The target was the PUA domain of probable tRNA pseudouridine synthase B from Methanosarcina mazei.

Target sequence: LPKIILRDSAVDAICSGASLAVPGITGLDSNLAEGELTGLFTLKGELVALAKAKMTTEEILKASAGIAASPIRVLM

Starting nanobody, numbered sequentially along the chain: EVQLVESGGGLVQPGRSLTLSCAASGFTSEIYVMGWYRQAPGKQRELVAAILGELRYYADSVKGRFTISRDNAKNSIYLQMNSLRPEDTALYYCAARTETEDMQYWGQGTQVTVSS

Co-folded model of the target and the binder:
Amino acid sequence: LPKIILRDSAVDAICSGASLAVPGITGLDSNLAEGELTGLFTLKGELVALAKAKMTTEEILKASAGIAASPIRVLM
Amino acid sequence: EVQLVESGGGLVQPGRSLTLSCAASGFTSEIYVMGWYRQAPGKQRELVAAILGELRYYADSVKGRFTISRDNAKNSIYLQMNSLRPEDTALYYCAARTETEDMQYWGQGTQVTVSS
């Protein structure tokens, strides 16, 4: 399961069901594909949500903005 | 004042190596992504390698040949370029983006020329 690591400030928003914007990311796997199931994790490695990736890893690295993932199921 | 200063470019023969360096200074917020782009004449600028947190990303054309690394104490990144090919010839730019700004900061570029 590809991983996205959330900035601490983004965790509460994801827990409330918000989509993940690019600035909320502080780590990710090198192989994220658009439409792929991904896990959203805290910096401590805790799984926060399952989400659908909306951007590839390369797109996220190039972008300053945009929706990177949309939660499917919040687990926290 | 935000500055990105590249160094290490030059003219080398195919199969040789170069190391590019980029030192960042003047940033008032945390640098979110740092990386290397390149632009060959008549082509679009392309992302070559980048660092975000623990991630090291490489374009397919350079995987296995290039290695990006970071020295957080010096706020610097490096690009080790091995097994250089003529198609790697380009102006290489260091780039950085902070968490609070929409635009990417760019250095002036350092020329890498791979030719016999």

All structures and binding outcomes described here were computed rather than measured.

Given the binder substitutions Tyr32 to Arg, Tyr57 to Arg and Arg97 to Ala, the first variant was expected to fall far short of the starting design, which served as the baseline. In CDR1, Tyr32 had hydrogen bonded to the backbone of target Val22 and Ile25. In CDR2, Tyr57 had lain against the target helix at Thr57, Glu58 and Leu61, and in CDR3, Arg97 had bonded to the target backbone from Leu61 to Ala63. The variant could not be placed reliably, and no single substitution could be blamed.

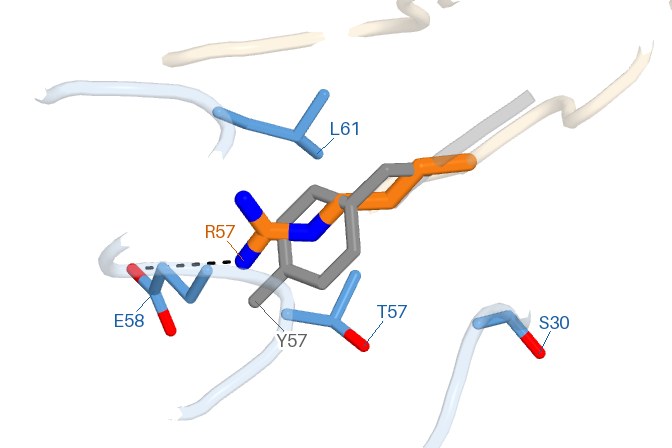
Binder Tyr57 to Arg, with the old side chain in gray, the new one in orange and target Ser30, Thr57, Glu58 and Leu61 in blue. Dashes in these pictures mark polar contacts in a single prediction; the description keeps to bonds found in a majority of the models.

Combining Gly53 to Met, Arg97 to Trp and Glu99 to Gln was likely very detrimental to binding relative to the baseline. Gly53 in CDR2 had grazed target Thr26, and Glu99 in CDR3 had formed a salt bridge with target Arg7. No dependable pose emerged. Added bulk, the lost charge pair or the removal of Arg97's hydrogen bonds could each have contributed.

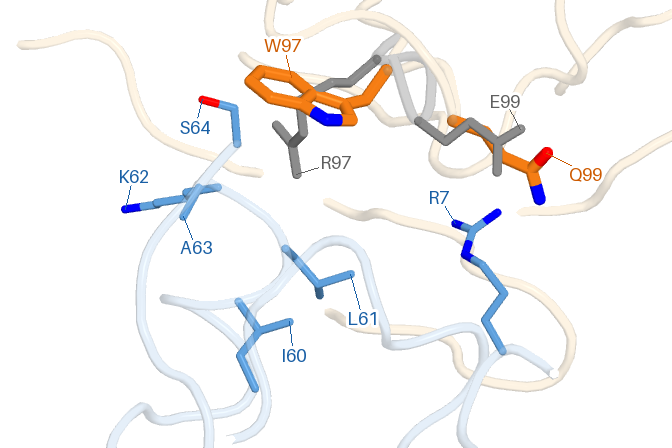
Binder Arg97 to Trp and Glu99 to Gln, overlaid on the baseline pose, with target Arg7 and Ile60 through Ser64.

With Tyr57 to Ser, Glu101 to Ile and Asp102 to Glu, the binder's predicted hold on the target was much weaker. In CDR3, Glu101 had only brushed target Ser64, to which Asp102 bonded through its backbone. The new arrangement was uncertain, though serine seemed too small to replace the tyrosine ring against the target helix.

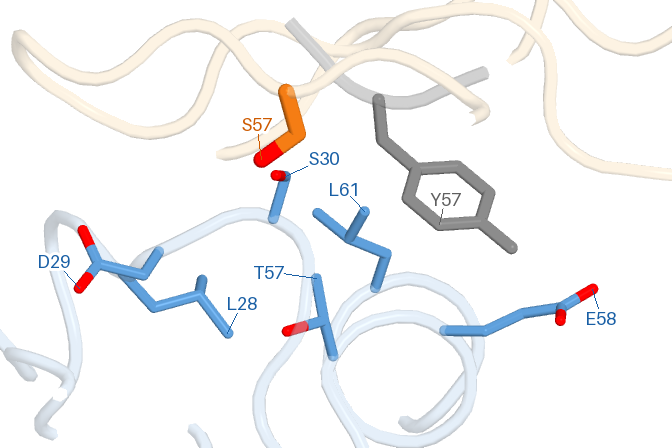
Binder Tyr57 to Ser near target Ser30, Thr57, Glu58 and Leu61.

The Arg97 to Thr variant was predicted to bind far worse. Arginine had bonded to the backbone of target Leu61, Lys62 and Ala63, where the helix gives way to a loop, and rested against Ala63 and Ser64. With the shorter threonine there was no trustworthy pose, suggesting that this baseline depended on those contacts.

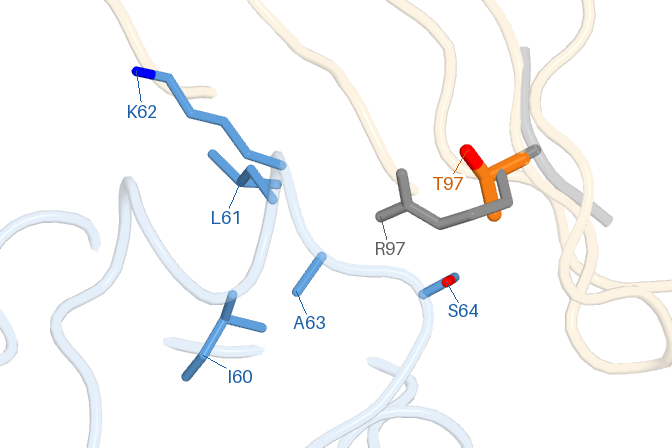
Binder Arg97 to Thr, overlaid on the baseline pose, with target Ile60 through Ser64.

For computed binding, Tyr32 to Arg, Glu99 to Tyr and Gln104 to Lys were together highly beneficial, and this variant became the baseline. Arg32 gave up the tyrosine's bonds to target Val22 and Ile25, lay against Val22 and Pro23, and bonded to the backbone of Ala63. Tyr99 exchanged the salt bridge for packing against target Arg7 and Thr26, with a hydrogen bond to Thr26. Binder position 104 stayed marginal to target Lys62, and binder Arg97 lost its bond to target Leu61. The contacts pointed toward positions 32 and 99, but neither was isolated here.

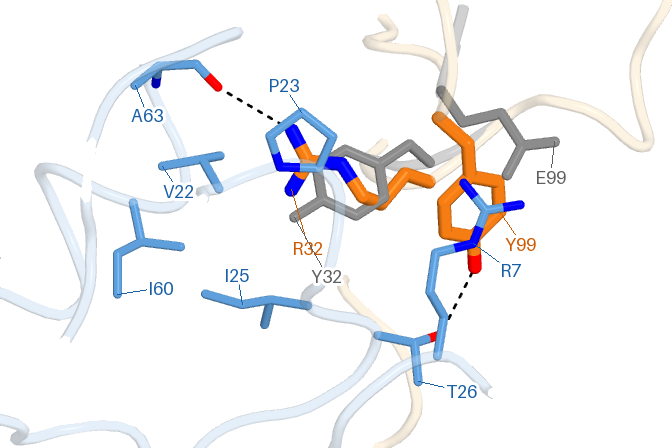
Binder Tyr32 to Arg and Glu99 to Tyr among target Arg7, Val22, Pro23, Ile25, Thr26 and Ala63.

Given Arg32 to Gly and Leu55 to Lys, the variant was expected to bind far less well than the baseline. Glycine removed the side chain that had reached target Val22, Pro23 and Ala63. Lysine put a charge where Leu55, in CDR2, had nestled against target Leu28, Ser30 and Leu61, a largely nonpolar patch. Either could have mattered, and the complex was too uncertain to interpret.

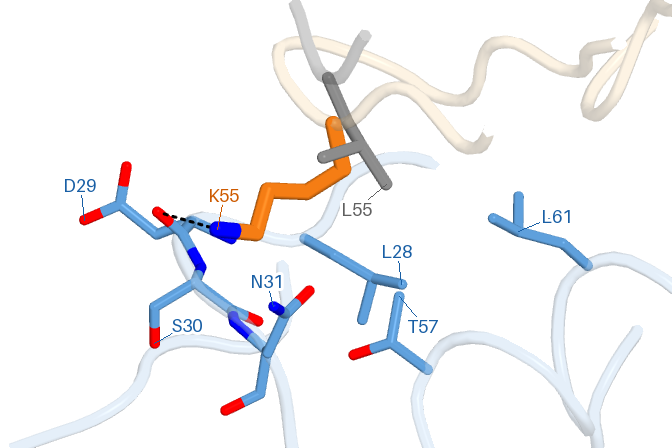
Binder Leu55 to Lys beside target Leu28, Asp29, Ser30 and Leu61.

Leu52 to Tyr with Asp102 to Tyr was likely detrimental to binding. Leu52 in CDR2 had covered the target strand from Thr26 to Leu28, along with Leu61. Tyr52 kept these contacts, added target Ile25 and Ile60, and bonded to the Ile25 backbone, while the backbone of Tyr102 bonded to target Ser64. Binder Arg32 left target Pro23 and gained a bond to the Ile60 backbone. The richer contacts did not explain the decline.

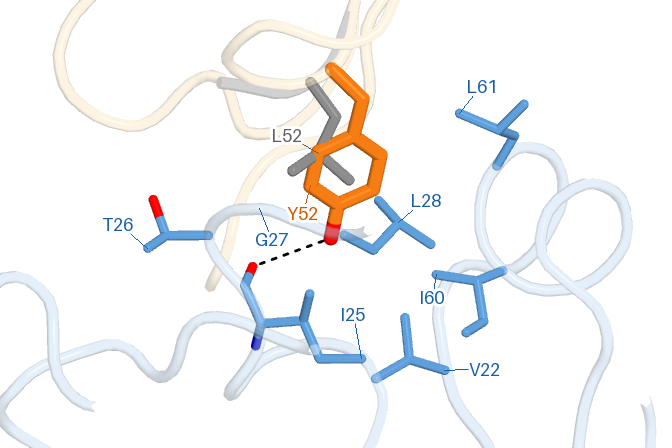
Binder Leu52 to Tyr with target Ile25 through Leu28, Ile60 and Leu61.

In the Tyr99 to Asp variant, the modelled hold on the target was weaker. Aspartate restored a salt bridge to target Arg7 but lost the ring's packing and its bond to target Thr26. Among other shifts, binder Arg32 came close to the like charge of target Arg7, and binder Leu52 left target Gly27. This site appeared to prefer a hydrogen-bonding aromatic ring to a simple charge partner.

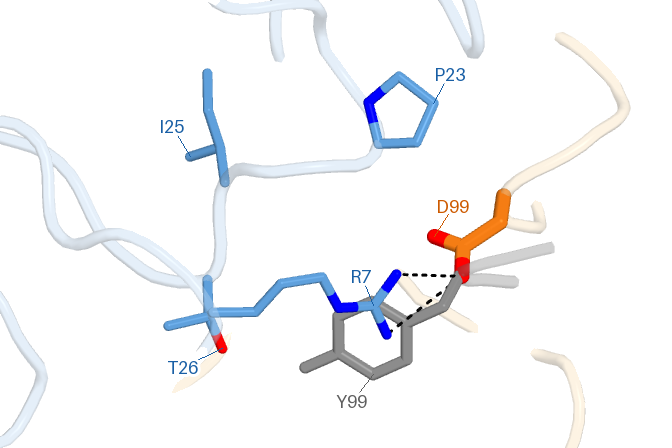
Binder Tyr99 to Asp near target Arg7, Pro23, Ile25 and Thr26.

The Gly53 to Ser variant bound far worse in the prediction. Both residues only skimmed target Thr26, so the contacts offered no explanation. Glycine may have allowed a CDR2 backbone shape that residues with side chains adopt less easily.

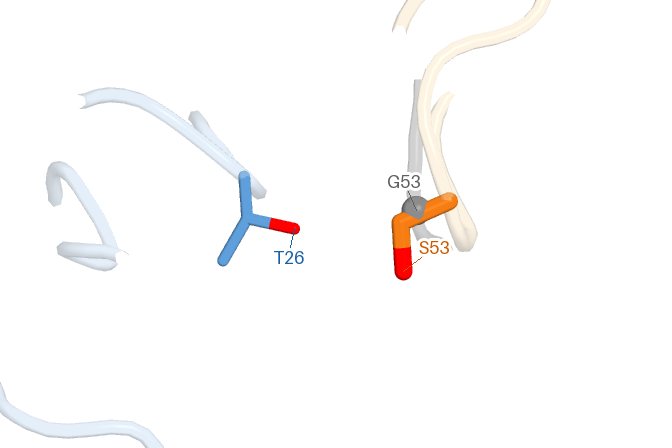
Binder Gly53 to Ser next to target Thr26.

For predicted binding, the combination of Arg32 to Trp, Arg97 to Tyr and Asp102 to Met was very harmful. Arg32 had bonded to the backbone of target Ala63, and Arg97 to target Ser64 and the Lys62 backbone, while Asp102 was peripheral. No reliable complex resulted. Bulky rings may have been poor substitutes for flexible hydrogen-bond donors at the helix end.

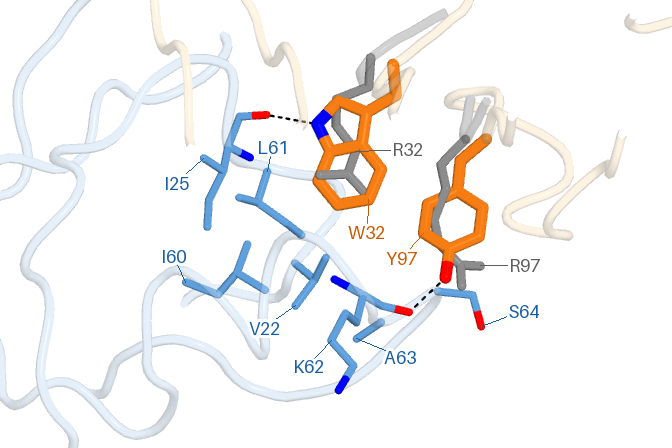
Binder Arg97 to Tyr and Arg32 to Trp with target Val22, Ile25 and Ile60 through Ser64.

Given Arg97 to Thr on the current baseline, the variant was expected to surpass it by a wide margin, and it was carried forward. Thr97 merely rested against target Ser64, without the arginine's hydrogen bonds. However, binder Arg32 gained bonds to the backbone of target Val22 and Ile25, and binder Lys104 settled against target Lys62. The same substitution had fared very badly alongside Tyr32. A plausible reading was that once Arg32 reached this region, a smaller neutral neighbour spared it crowding and charge repulsion.

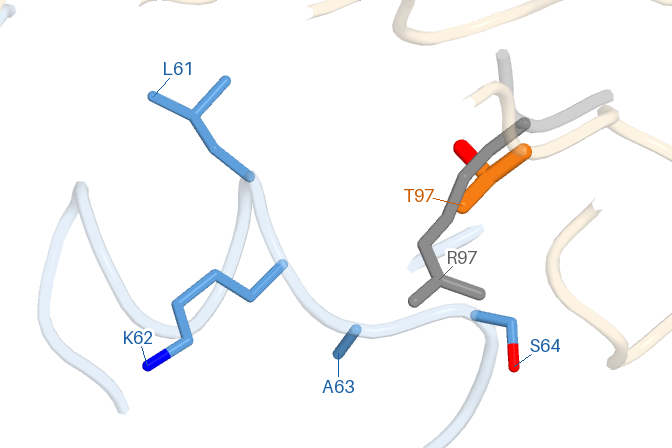
Binder Arg97 to Thr beside target Leu61, Lys62, Ala63 and Ser64.

Relative to the new baseline, Leu55 to Phe with Tyr99 to Asp was likely very detrimental to binding. The variant found no convincing placement. Aspartate, which lacked the ring that met target Arg7 and Thr26, had already been unfavorable alone. Phenylalanine may also have been too large for the leucine's place against target Leu28, Ser30 and Leu61.

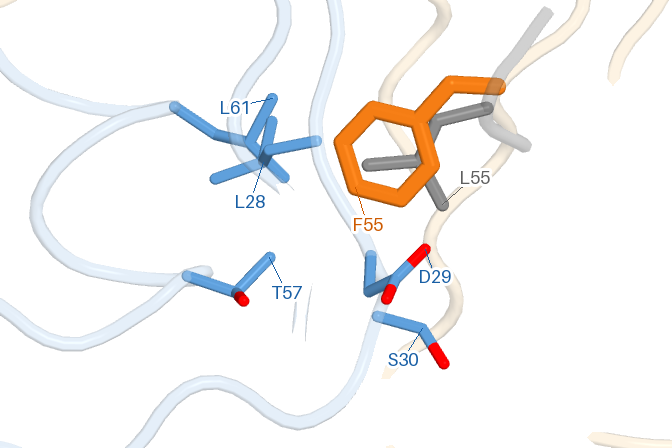
Binder Leu55 to Phe, overlaid on the baseline pose, with target Leu28, Ser30, Thr57 and Leu61.

With Met103 to Arg and Lys104 to Pro, the binder's predicted hold was stronger, and both CDR3 substitutions entered the baseline. Position 103 scarcely met target Ser64 before or after. Pro104 lost the lysine's packing against target Lys62 and its bond to that backbone. Binder Arg32, Ala50 and Thr97 also eased away from target Pro23, Leu61 and Ser64, respectively. These losses did not account for the gain. Proline may have stiffened the loop usefully, but it was not tested alone.

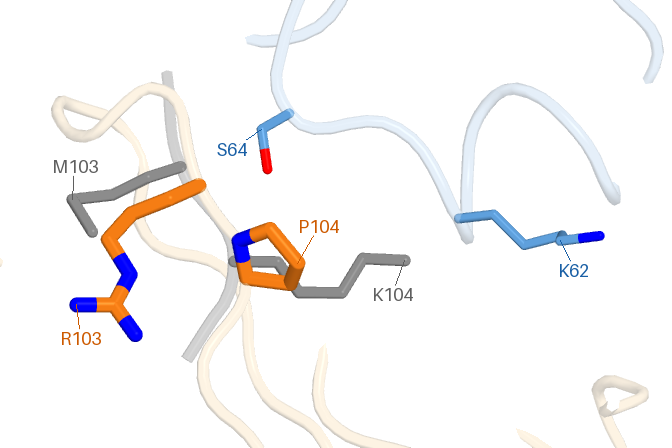
Binder Lys104 to Pro and Met103 to Arg near target Lys62 and Ser64.

The Tyr57 to Trp variant was predicted to bind about equally well, and tyrosine was retained. Tryptophan still lay against target Glu58 and Leu61, but traded Thr57 for Ser30 and lost the hydrogen bond to Glu58. Binder Ala50 regained its packing with target Leu61. Aromatic coverage of the helix seemed to matter more than that particular bond.

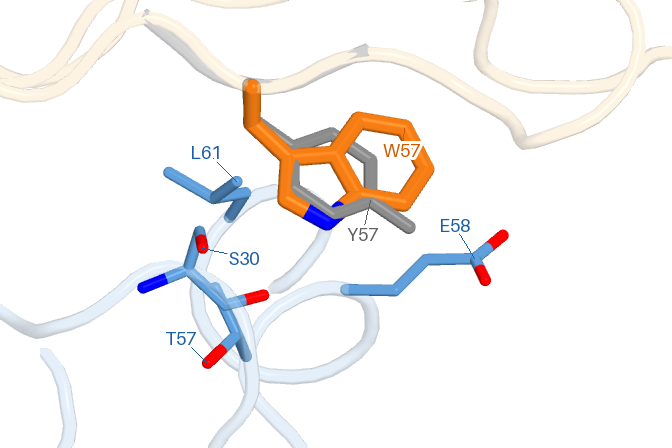
Binder Tyr57 to Trp with target Ser30, Thr57, Glu58 and Leu61.

For modelled binding, Arg32 to Lys with Ala50 to Lys was very harmful. Arg32 had linked the backbones of target Val22, Ile25 and Ala63, a span better suited to its broad guanidinium group than to lysine's amine. Ala50 in CDR2 had sat just off target Leu61, where a long charged chain might fit poorly. With the pose unresolved and the substitutions paired, both explanations remained tentative.

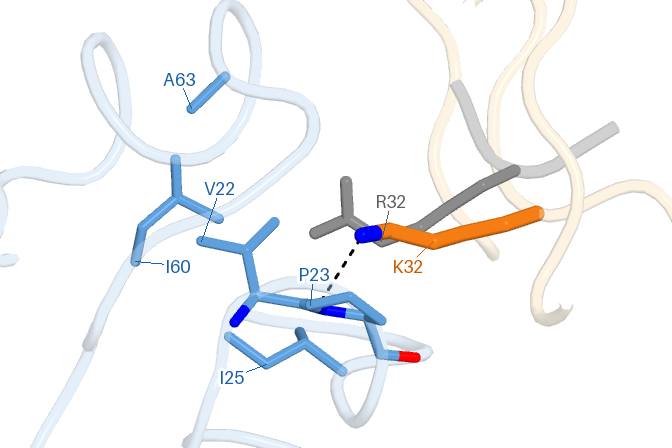
Binder Arg32 to Lys among target Val22, Pro23, Ile25, Ile60 and Ala63.

Given Val33 to Leu, Asp102 to Arg and Pro104 to Gly, the variant was expected to fall far below the baseline in binding. Leu33 in CDR1 met target Leu61 as valine had, Arg102 gained a bond from its backbone to target Ser64, and position 104 remained marginal. The contacts left the drop unexplained, although a looser CDR3 or a positive charge beside binder Arg103 could have contributed.

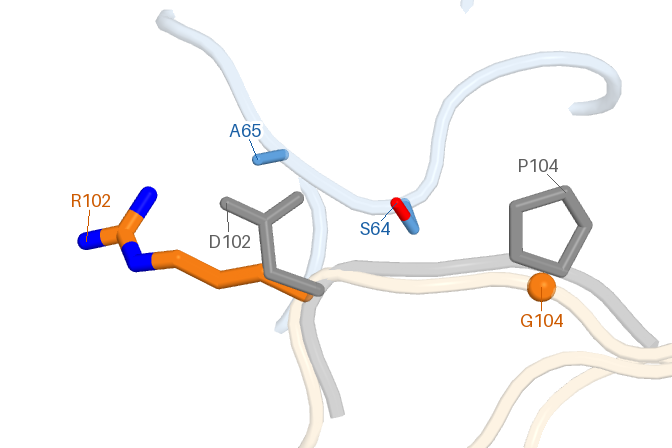
Binder Asp102 to Arg and Pro104 to Gly near target Ser64 and Ala65.

Thr97 to Arg with Asp102 to Pro was likely detrimental to binding. Arg97 bonded to target Ser64 and the backbone of Leu61 and Lys62, and the backbone of Pro102 also bonded to Ser64. Meanwhile, binder Arg32 lost its bonds to target Val22 and Ile25 and its packing against Val22. This fitted the idea that the arginines competed, though the proline's share was unknown.

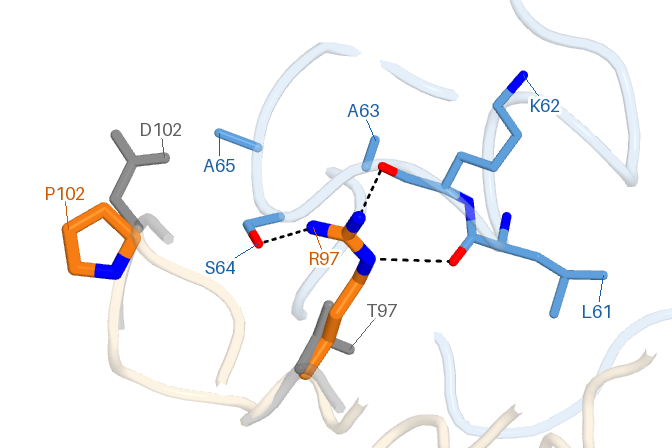
Binder Thr97 to Arg and Asp102 to Pro with target Leu61 through Ala65.

In the Asp102 to Glu variant, the computed hold on the target was essentially unchanged, and aspartate stayed. The longer side chain rested against target Ala65, where aspartate had only grazed Ser64 and Ala65. Extra contact at this edge apparently added little.

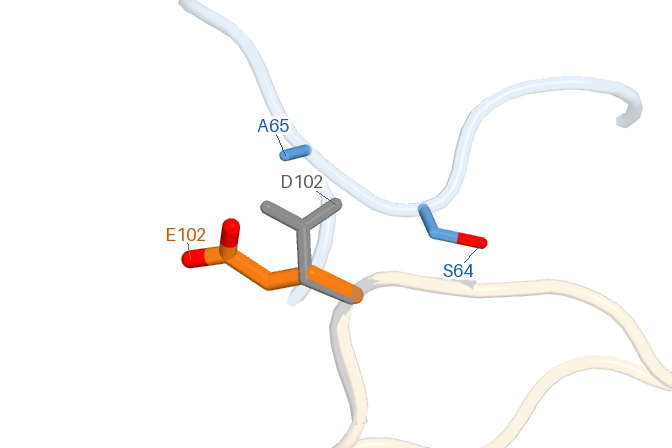
Binder Asp102 to Glu beside target Ser64 and Ala65.

The best design overall carried Tyr32 to Arg, Arg97 to Thr, Glu99 to Tyr, Met103 to Arg and Gln104 to Pro. It had a confidently modelled interface and was predicted to bind far better than the start.

Final sequence: EVQLVESGGGLVQPGRSLTLSCAASGFTSEIRVMGWYRQAPGKQRELVAAILGELRYYADSVKGRFTISRDNAKNSIYLQMNSLRPEDTALYYCAATTYTEDRPYWGQGTQVTVSS

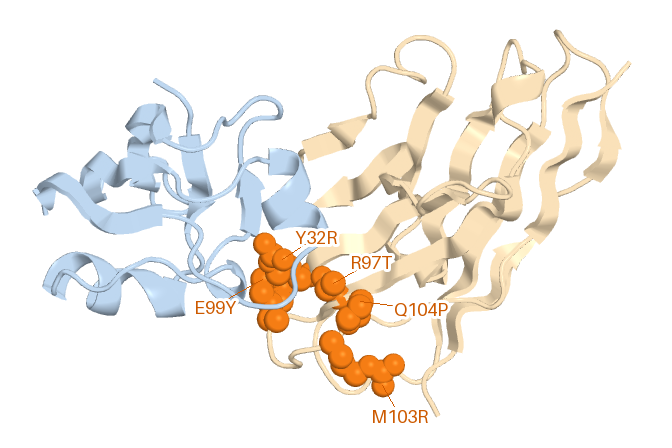
The whole final complex, with the target in pale blue, the binder in pale orange and side chains that differ from the start as orange spheres.

The predictions favored a binder with arginine at position 32, bonding to the backbone of target Val22, Ile25 and Ala63, together with a small neutral threonine at 97. At 99 they preferred tyrosine, lying against target Arg7 and Thr26, to an acidic residue. Target Leu61 was surrounded by binder Val33, Leu52, Leu55 and an aromatic ring at 57, either tyrosine or tryptophan, while framework Tyr37 and Leu47 met target Lys62. Glycine at 53 and the pairing of Arg103 with Pro104 were favored despite little direct contact, and either acidic residue served at 102.

The predictions argued against serine at 53, aspartate at 99, arginines at both 32 and 97, and removing Arg97 while Tyr32 remained. Less certainly, because these substitutions came in combinations, they disfavored replacing Arg32, putting rings at 52 or 55, and placing positive charges around target Leu61.